Mutations in a nanobody against the transcriptional regulator FaeA/PapI

The target is a FaeA/PapI family transcriptional regulator from Enterobacter.

Target sequence: MKNDEEQALLVVLQSLASQTLRDSWVSTREVADAMDWSIYQARRHLLTLRSAGLILSRQKGKGRHNALEWRVVA

Starting nanobody: QVQLQESGGGLVQPGGSLRLSCAASGDLSNIYATGWYRQAPGHQRELVAVKMSSGYAAYTESVKGRFTISRDNARKMVYLQMNSLKPEDTAVYYCNAKKRLGPSGGRDSVTYWGQGTQVTVSS

Predicted starting complex, target first:
Amino acid sequence: MKNDEEQALLVVLQSLASQTLRDSWVSTREVADAMDWSIYQARRHLLTLRSAGLILSRQKGKGRHNALEWRVVA
Amino acid sequence: QVQLQESGGGLVQPGGSLRLSCAASGDLSNIYATGWYRQAPGHQRELVAVKMSSGYAAYTESVKGRFTISRDNARKMVYLQMNSLKPEDTAVYYCNAKKRLGPSGGRDSVTYWGQGTQVTVSS
Repeated sequence: MKNDEEQALLVVLQSLASQTLRDSWVSTREVADAMDWSIYQARRHLLTLRSAGLILSRQKGKGRHNALEWRVVA
Repeated sequence: QVQLQESGGGLVQPGGSLRLSCAASGDLSNIYATGWYRQAPGHQRELVAVKMSSGYAAYTESVKGRFTISRDNARKMVYLQMNSLKPEDTAVYYCNAKKRLGPSGGRDSVTYWGQGTQVTVSS
């Protein structure tokens, strides 16, 4: 197992998405709160998962700071 | 330094239940997550359940509704209640704890692992 933190993040992200209304994208803040991470830590790990092709991101709102939302691929 | 010791594994019939225990000792300050992982022969170790210090719990899809992670802070124990066990749940189960190092912000964490306990579900 290469990175247990990223594996935990993936499962937490799936759980957050399933606990809100269906098809919900999850904010970086929601991930940080669930993982007890800073926003910076959450963004770093989420970017790692995105680069590995395991999650997608989208722009939340209009092009300001840290406006990304996240969703598990398939 | 954190030490973790699993117990409670064994042989059980399909449909049965087991409760795994993980005893923690050492410097338990700044632990932000505890979890259970499992590894079957020929497979990579996979996350089963995680419990965050916030109280939030999450589970891998194949065990949702059957397994429950819980924590007893007074006894320094983490548990995994496993119900409706299936042969595919057969694996060595490991507990772990993730500890935050240094001030928050740009720091990383360290993960401590137990030695593992065998769970065998056989017909």

The structures and the effects of every mutation described here are computed, not measured by experiment.

1. The first variant carries two mutations in CDR3 of the nanobody, numbered sequentially along its chain: proline in place of Asp108 and threonine in place of Ser109. It is predicted to bind about as well as the starting design, which remains the running best. Asp108 has no steady contact with the target, while Ser109 hydrogen-bonds to the target's Glu5. Neither new side chain is placed with confidence, so the fate of that bond is unclear. The level result suggests that this stretch tolerates the pair, but not what each mutation does alone.

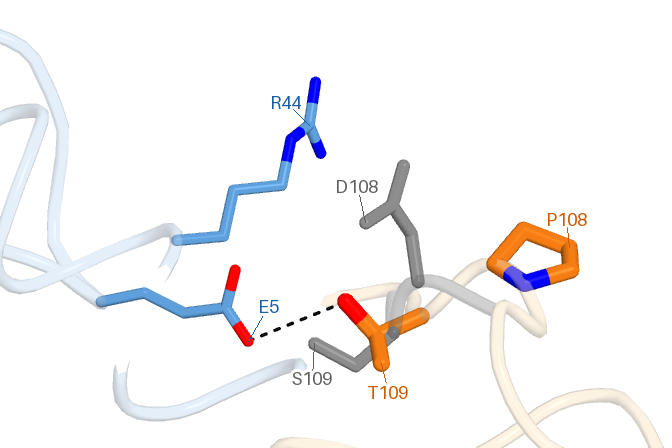
Proline in place of Asp108 and threonine in place of Ser109, with the old side chains in gray, the new ones in orange and the target's Glu5 and Arg44 in blue. Each close-up shows one of several predicted models, with close polar atoms joined by dashes; a bond that most other predictions lack is treated as absent in the text.

2. Next comes leucine in place of Gly106, also in CDR3. The modelled interaction is essentially unchanged in strength, and the starting design stays the running best. Gly106 makes no steady contact with the target, and neither does Leu106. Elsewhere, the binder's Tyr56 now packs against the target's Ser15. A greasy side chain that finds no partner probably has little to offer, which would fit the flat result.

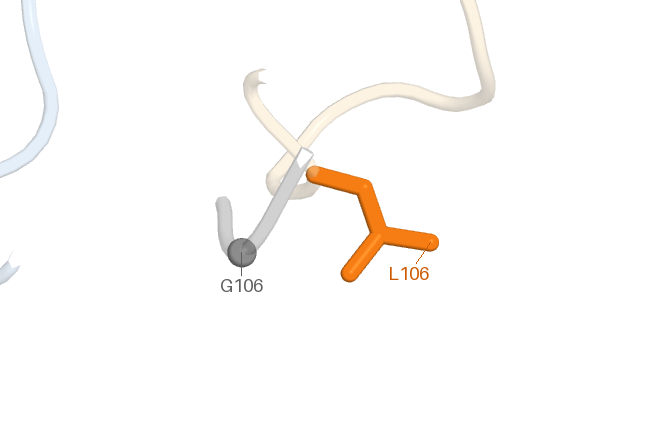
Leucine in place of Gly106, with no target residue close enough to be drawn.

3. One position earlier in CDR3, leucine takes the place of Gly105. This variant ranks level with the starting design, which is kept. Gly105 only grazes the target's Ser38 and Gln41, whereas Leu105 packs against the target's Tyr40. The added hydrophobic contact is real in the model, yet it brings no predicted gain; the contacts alone do not say why.

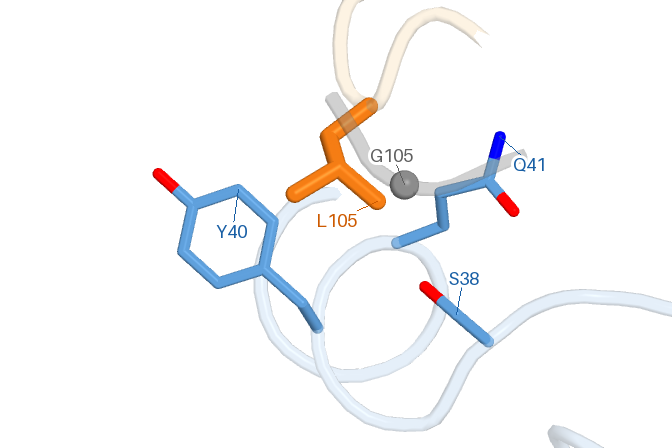
Leucine in place of Gly105, with the target's Ser38, Tyr40 and Gln41.

4. In CDR2, serine replaces Tyr56. The mutation is predicted to destabilize the complex, so the starting design remains the running best. Tyr56 packs against the target's Val12, Leu16 and Ala34, and its side chain hydrogen-bonds to Ser15 and to the backbone of Leu16. Ser56 has no confidently modelled position. The likely reason for the loss is size: serine is too small to replace the broad aromatic surface that tyrosine lays over this largely hydrophobic patch.

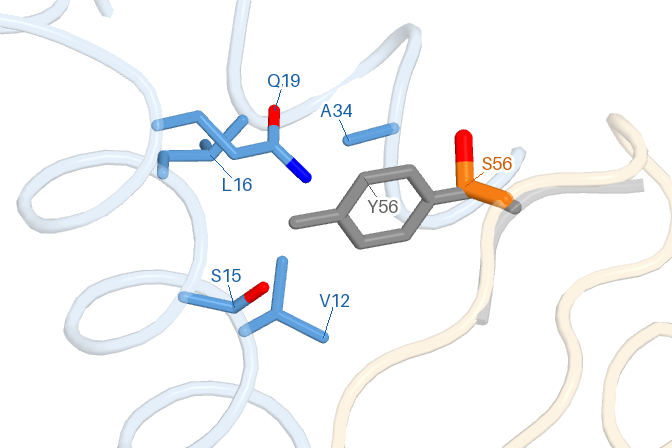
Serine in place of Tyr56, with the target's Val12, Ser15, Leu16, Gln19 and Ala34.

5. Gly106 is mutated again, this time to aspartate. The variant is expected to be neither a stronger nor a weaker binder, and the starting design is retained. Where glycine has no steady contact, Asp106 packs against the target's Arg44 and forms a salt bridge with it. The opposite charges match, but the new bridge does not translate into a predicted gain. Perhaps its benefit is offset by the cost of stripping water from two charged groups.

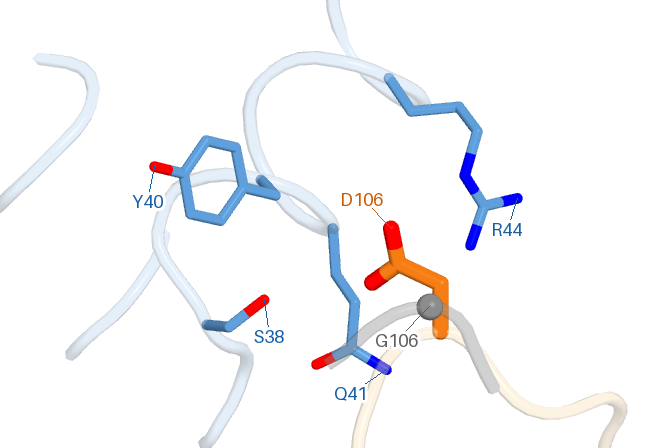
Aspartate in place of Gly106, with the target's Ser38, Tyr40, Gln41 and Arg44.

6. This variant combines isoleucine in place of Tyr32, in CDR1, with tyrosine in place of Arg100, in CDR3. It ranks lower than the starting design, which stays the running best. Tyr32 hydrogen-bonds to the target's Glu5 and packs against Trp37; Arg100 forms a salt bridge with Asp36 and hydrogen-bonds to its backbone. Neither replacement is placed with confidence. Losing a positive charge beside Asp36 and a polar group beside Glu5 may both matter, but the pair cannot be separated here.

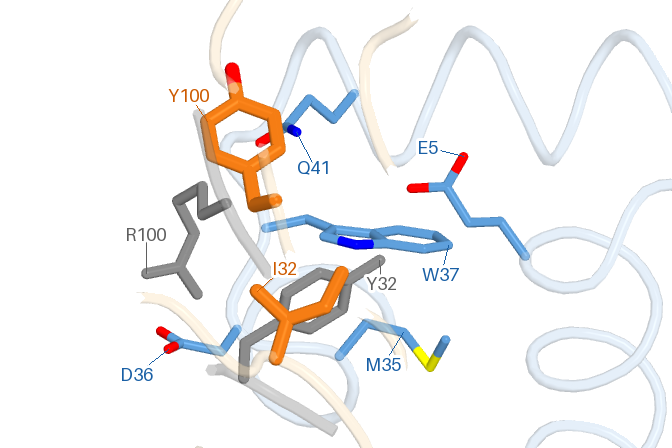
Isoleucine in place of Tyr32 and tyrosine in place of Arg100, with the target's Glu5, Met35, Asp36, Trp37 and Gln41.

7. Tyrosine in place of Ala58, in CDR2, is the next mutation. It leaves the predicted binding about where it was, and the starting design is kept. Ala58 packs against the target's Val11 and Val12. Tyr58 packs against Val12, Ala34 and Met35, and its side chain hydrogen-bonds to the backbone of Ala34, but the nanobody also sits differently on the target. The larger residue probably gains contacts of its own at the expense of the original fit, leaving no net advantage.

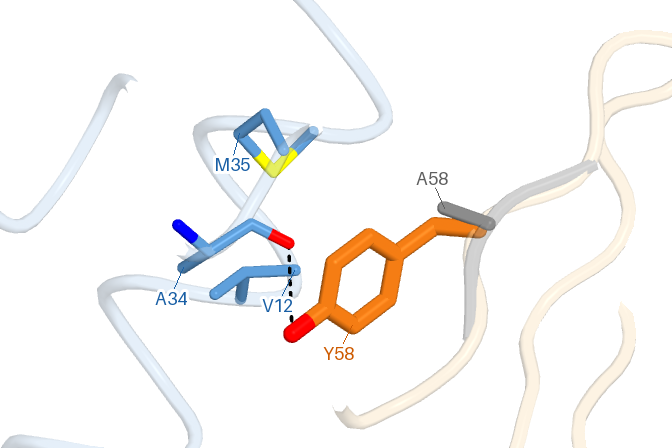
Tyrosine in place of Ala58, with the target's Val12, Ala34 and Met35.

8. Gly105 is now exchanged for phenylalanine. The computed strength of the interaction hardly moves, so the starting design is still the running best. Phe105 does no more than glycine did, brushing the target's Ser38 and Gln41. Both neighbors are polar, which may be why a large aromatic ring finds little to hold here.

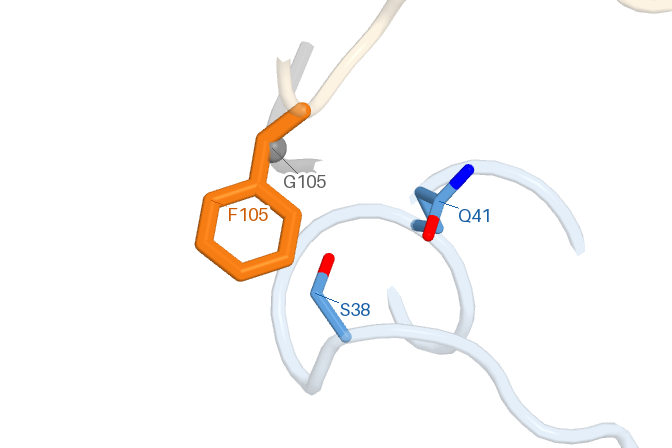
Phenylalanine in place of Gly105, with the target's Ser38 and Gln41.

9. Two mutations come together: arginine in place of Tyr32 in CDR1, and glutamate in place of Gly106 in CDR3. The variant is predicted to bind far better than the starting design and becomes the running best. Tyr32's hydrogen bond to the target's Glu5 gives way to a salt bridge from Arg32, which also hydrogen-bonds to the backbone of Met35 and packs against Asp36 and Trp37. Glu106 only skims Tyr40 and Arg44. Arginine's positive charge suits this acidic neighborhood and plausibly contributes much of the gain, but neither mutation is tested alone in this variant, so the credit stays shared.

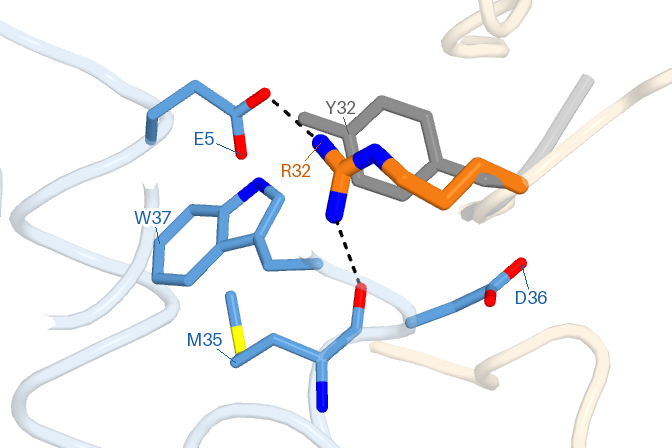
Arginine in place of Tyr32, with the target's Glu5, Met35, Asp36 and Trp37.

10. On that new background, lysine replaces Tyr59 in CDR2 and glutamate replaces Thr111 in CDR3. The pair is predicted to weaken the complex, and the variant with Arg32 and Glu106 remains the running best. Lys59 touches the target's Val11 as lightly as tyrosine did. Glu111, however, brings a negative charge close to the target's Asp4. The binder's Lys98 loses its salt bridge with Asp4, while the binder's Arg45 gains one. Repulsion between like charges is a likely contributor, though the share of each mutation is unknown.

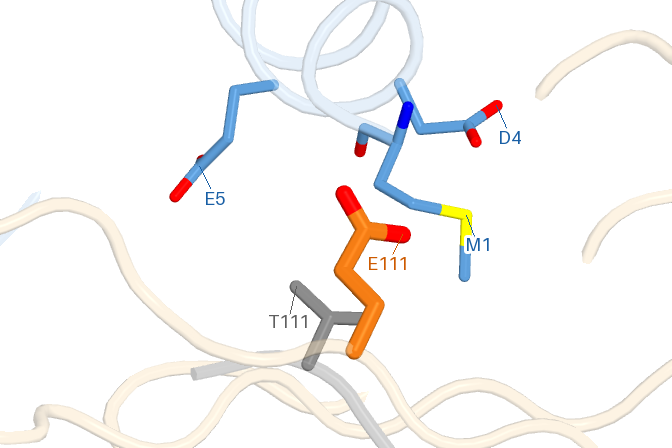
Glutamate in place of Thr111, with the target's Met1, Asp4 and Glu5.

11. In CDR2, threonine replaces Ala57. The variant ranks on a par with the running best, which does not change. Both alanine and threonine make only slight contact with the target's Ser15. Elsewhere, the binder's Arg45 packs against the target's Met1, and the binder's Asp108 hydrogen-bonds to His45. The mutated residue itself gains nothing at the interface, in keeping with the flat prediction.

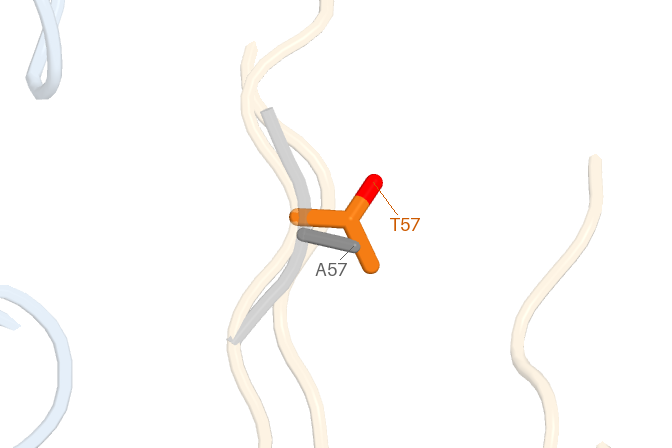
Threonine in place of Ala57, with no target residue close enough to be drawn.

12. Phenylalanine takes the place of Met52, in CDR2. This mutation is predicted to stabilize the complex, and the variant becomes the running best, now carrying Arg32, Glu106 and Phe52. Met52 packs against the target's Ala34 and Met35; Phe52 keeps both and adds Val12. Arg100 also gains a hydrogen bond to the backbone of Asp36, although Tyr56 loses its bond to the backbone of Leu16 and Ala58 no longer packs against Val11. A bulky aromatic side chain probably covers this hydrophobic patch better than methionine does.

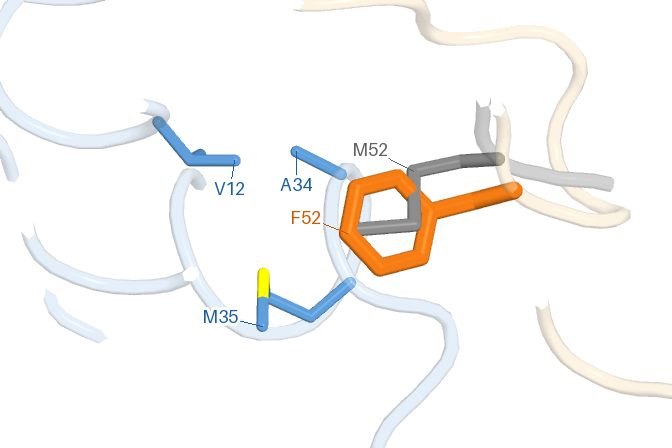
Phenylalanine in place of Met52, with the target's Val12, Ala34 and Met35.

13. In CDR3, tyrosine replaces Ser104. No meaningful change in binding is predicted, so the running best stands. Ser104 barely meets the target's Ser38, while Tyr104 packs against it and hydrogen-bonds to Asp36. Asp36 is already engaged by the binder's Arg100, so one more polar partner may add little.

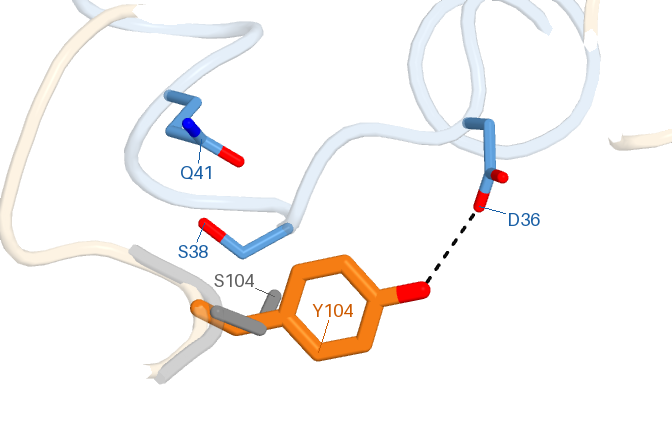
Tyrosine in place of Ser104, with the target's Asp36, Ser38 and Gln41.

14. Ala57 changes once more, to isoleucine. The variant is expected to be a stronger binder and becomes the running best, with Ile57 joining Arg32, Glu106 and Phe52. Yet Ile57 has the same faint contact with the target's Ser15 as alanine, so the listed contacts do not explain the improvement. Threonine brought no gain here, which hints that greasy bulk matters more than added size alone.

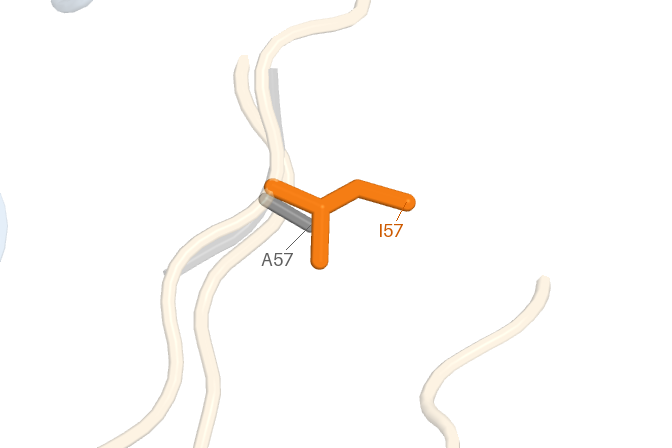
Isoleucine in place of Ala57, with no target residue close enough to be drawn.

15. Glutamine now replaces both Ser54, in CDR2, and Thr111, in CDR3. The modelled interaction gets weaker, and the running best is unchanged. Gln54 keeps serine's hydrogen bonds to the backbone of the target's Asp33 and Ala34 and also packs against Asp36. Gln111 hydrogen-bonds to the backbone of Met1, where threonine had only a glancing contact with Asp4. Tyr56 gains packing on Val12, but Asp4 again exchanges its salt bridge with Lys98 for one with Arg45. That exchange may be harmful, but the two mutations remain entangled.

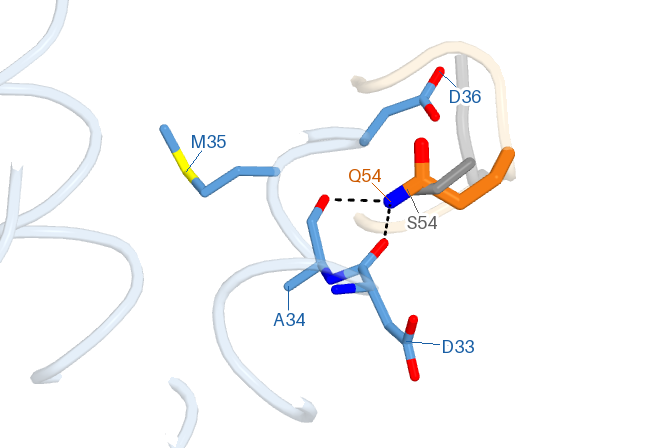
Glutamine in place of Ser54, with the target's Asp33, Ala34, Met35 and Asp36.

16. Alanine replaces Arg107 in CDR3. The predicted binding is much the same, and the running best carries on. Arginine and alanine alike make only marginal contact with the target's Gln41, while the backbone of Glu106 gains a hydrogen bond to Arg44. Since Arg107's long charged side chain has no firm partner, trimming it probably costs little.

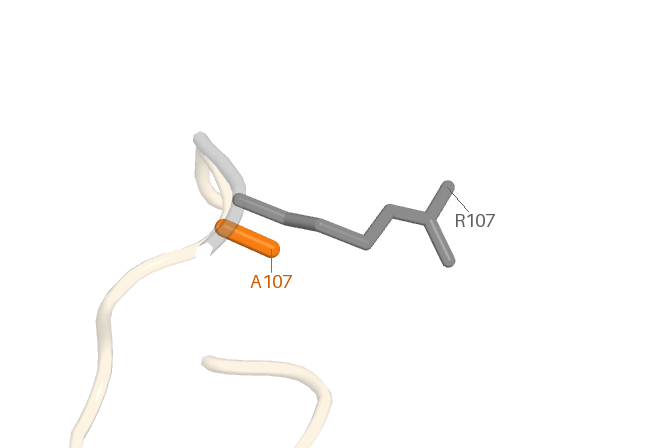
Alanine in place of Arg107, with no target residue close enough to be drawn.

17. Finally, phenylalanine replaces Arg100 in CDR3. This variant is predicted to bind far worse, and the running best is kept. Arg100's salt bridge with the target's Asp36 and its hydrogen bond to that residue's backbone disappear, leaving Phe100 with a weak touch. Arg32 turns to Asp36 instead, giving up its salt bridge with Glu5 and its hydrogen bond to the backbone of Met35. An uncharged ring cannot pair with an acid, so one arginine apparently ends up covering a task that two had shared.

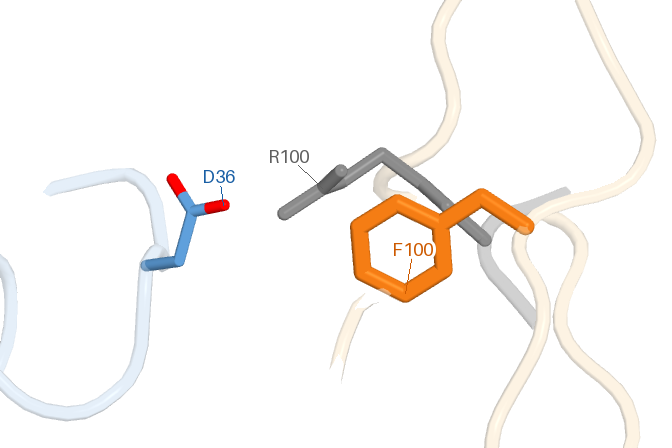
Phenylalanine in place of Arg100, with the target's Asp36.

The overall best is therefore the variant from paragraph 14, with Arg32, Phe52, Ile57 and Glu106. It is predicted to bind far better than the starting design.

Final nanobody: QVQLQESGGGLVQPGGSLRLSCAASGDLSNIRATGWYRQAPGHQRELVAVKFSSGYIAYTESVKGRFTISRDNARKMVYLQMNSLKPEDTAVYYCNAKKRLGPSGERDSVTYWGQGTQVTVSS

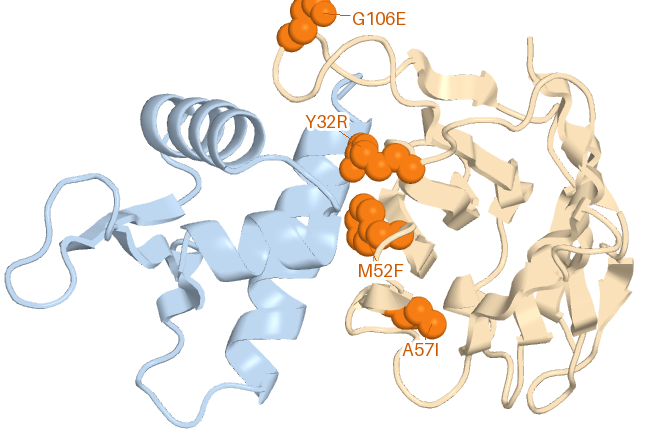
The whole final complex, with the target in pale blue, the nanobody in pale orange and the side chains that differ from the start as orange spheres.

What the predictions favor on this target is a hydrophobic center flanked by matched charges. In CDR2, position 52 favors a large aromatic side chain against the target's Val12, Ala34 and Met35. Position 56 needs more than a small polar residue: tyrosine combines packing with hydrogen bonds, and serine fares worse. Isoleucine helps at position 57, for reasons the contacts leave open, whereas threonine does not.

Around the target's acidic residues, positive charge is favored. Arg100 facing Asp36 is the clearest case, because replacing it alone with phenylalanine is predicted to be very costly. Arg32 suits Glu5, although its gain arrived together with Glu106. Lys98 pairs with Asp4, and both variants that lose this bridge rank lower. Both also alter Thr111, so leaving that position alone is prudent, and a negative charge there looks especially unwise, though neither test isolates it.

The rest of the CDR3 tip is more forgiving. The changes tried at positions 104, 105 and 107, and leucine or aspartate at 106, make little predicted difference, even when they add a contact. The predictions therefore favor keeping the central aromatic packing and the arginine opposite Asp36 before adding new contacts at the edge.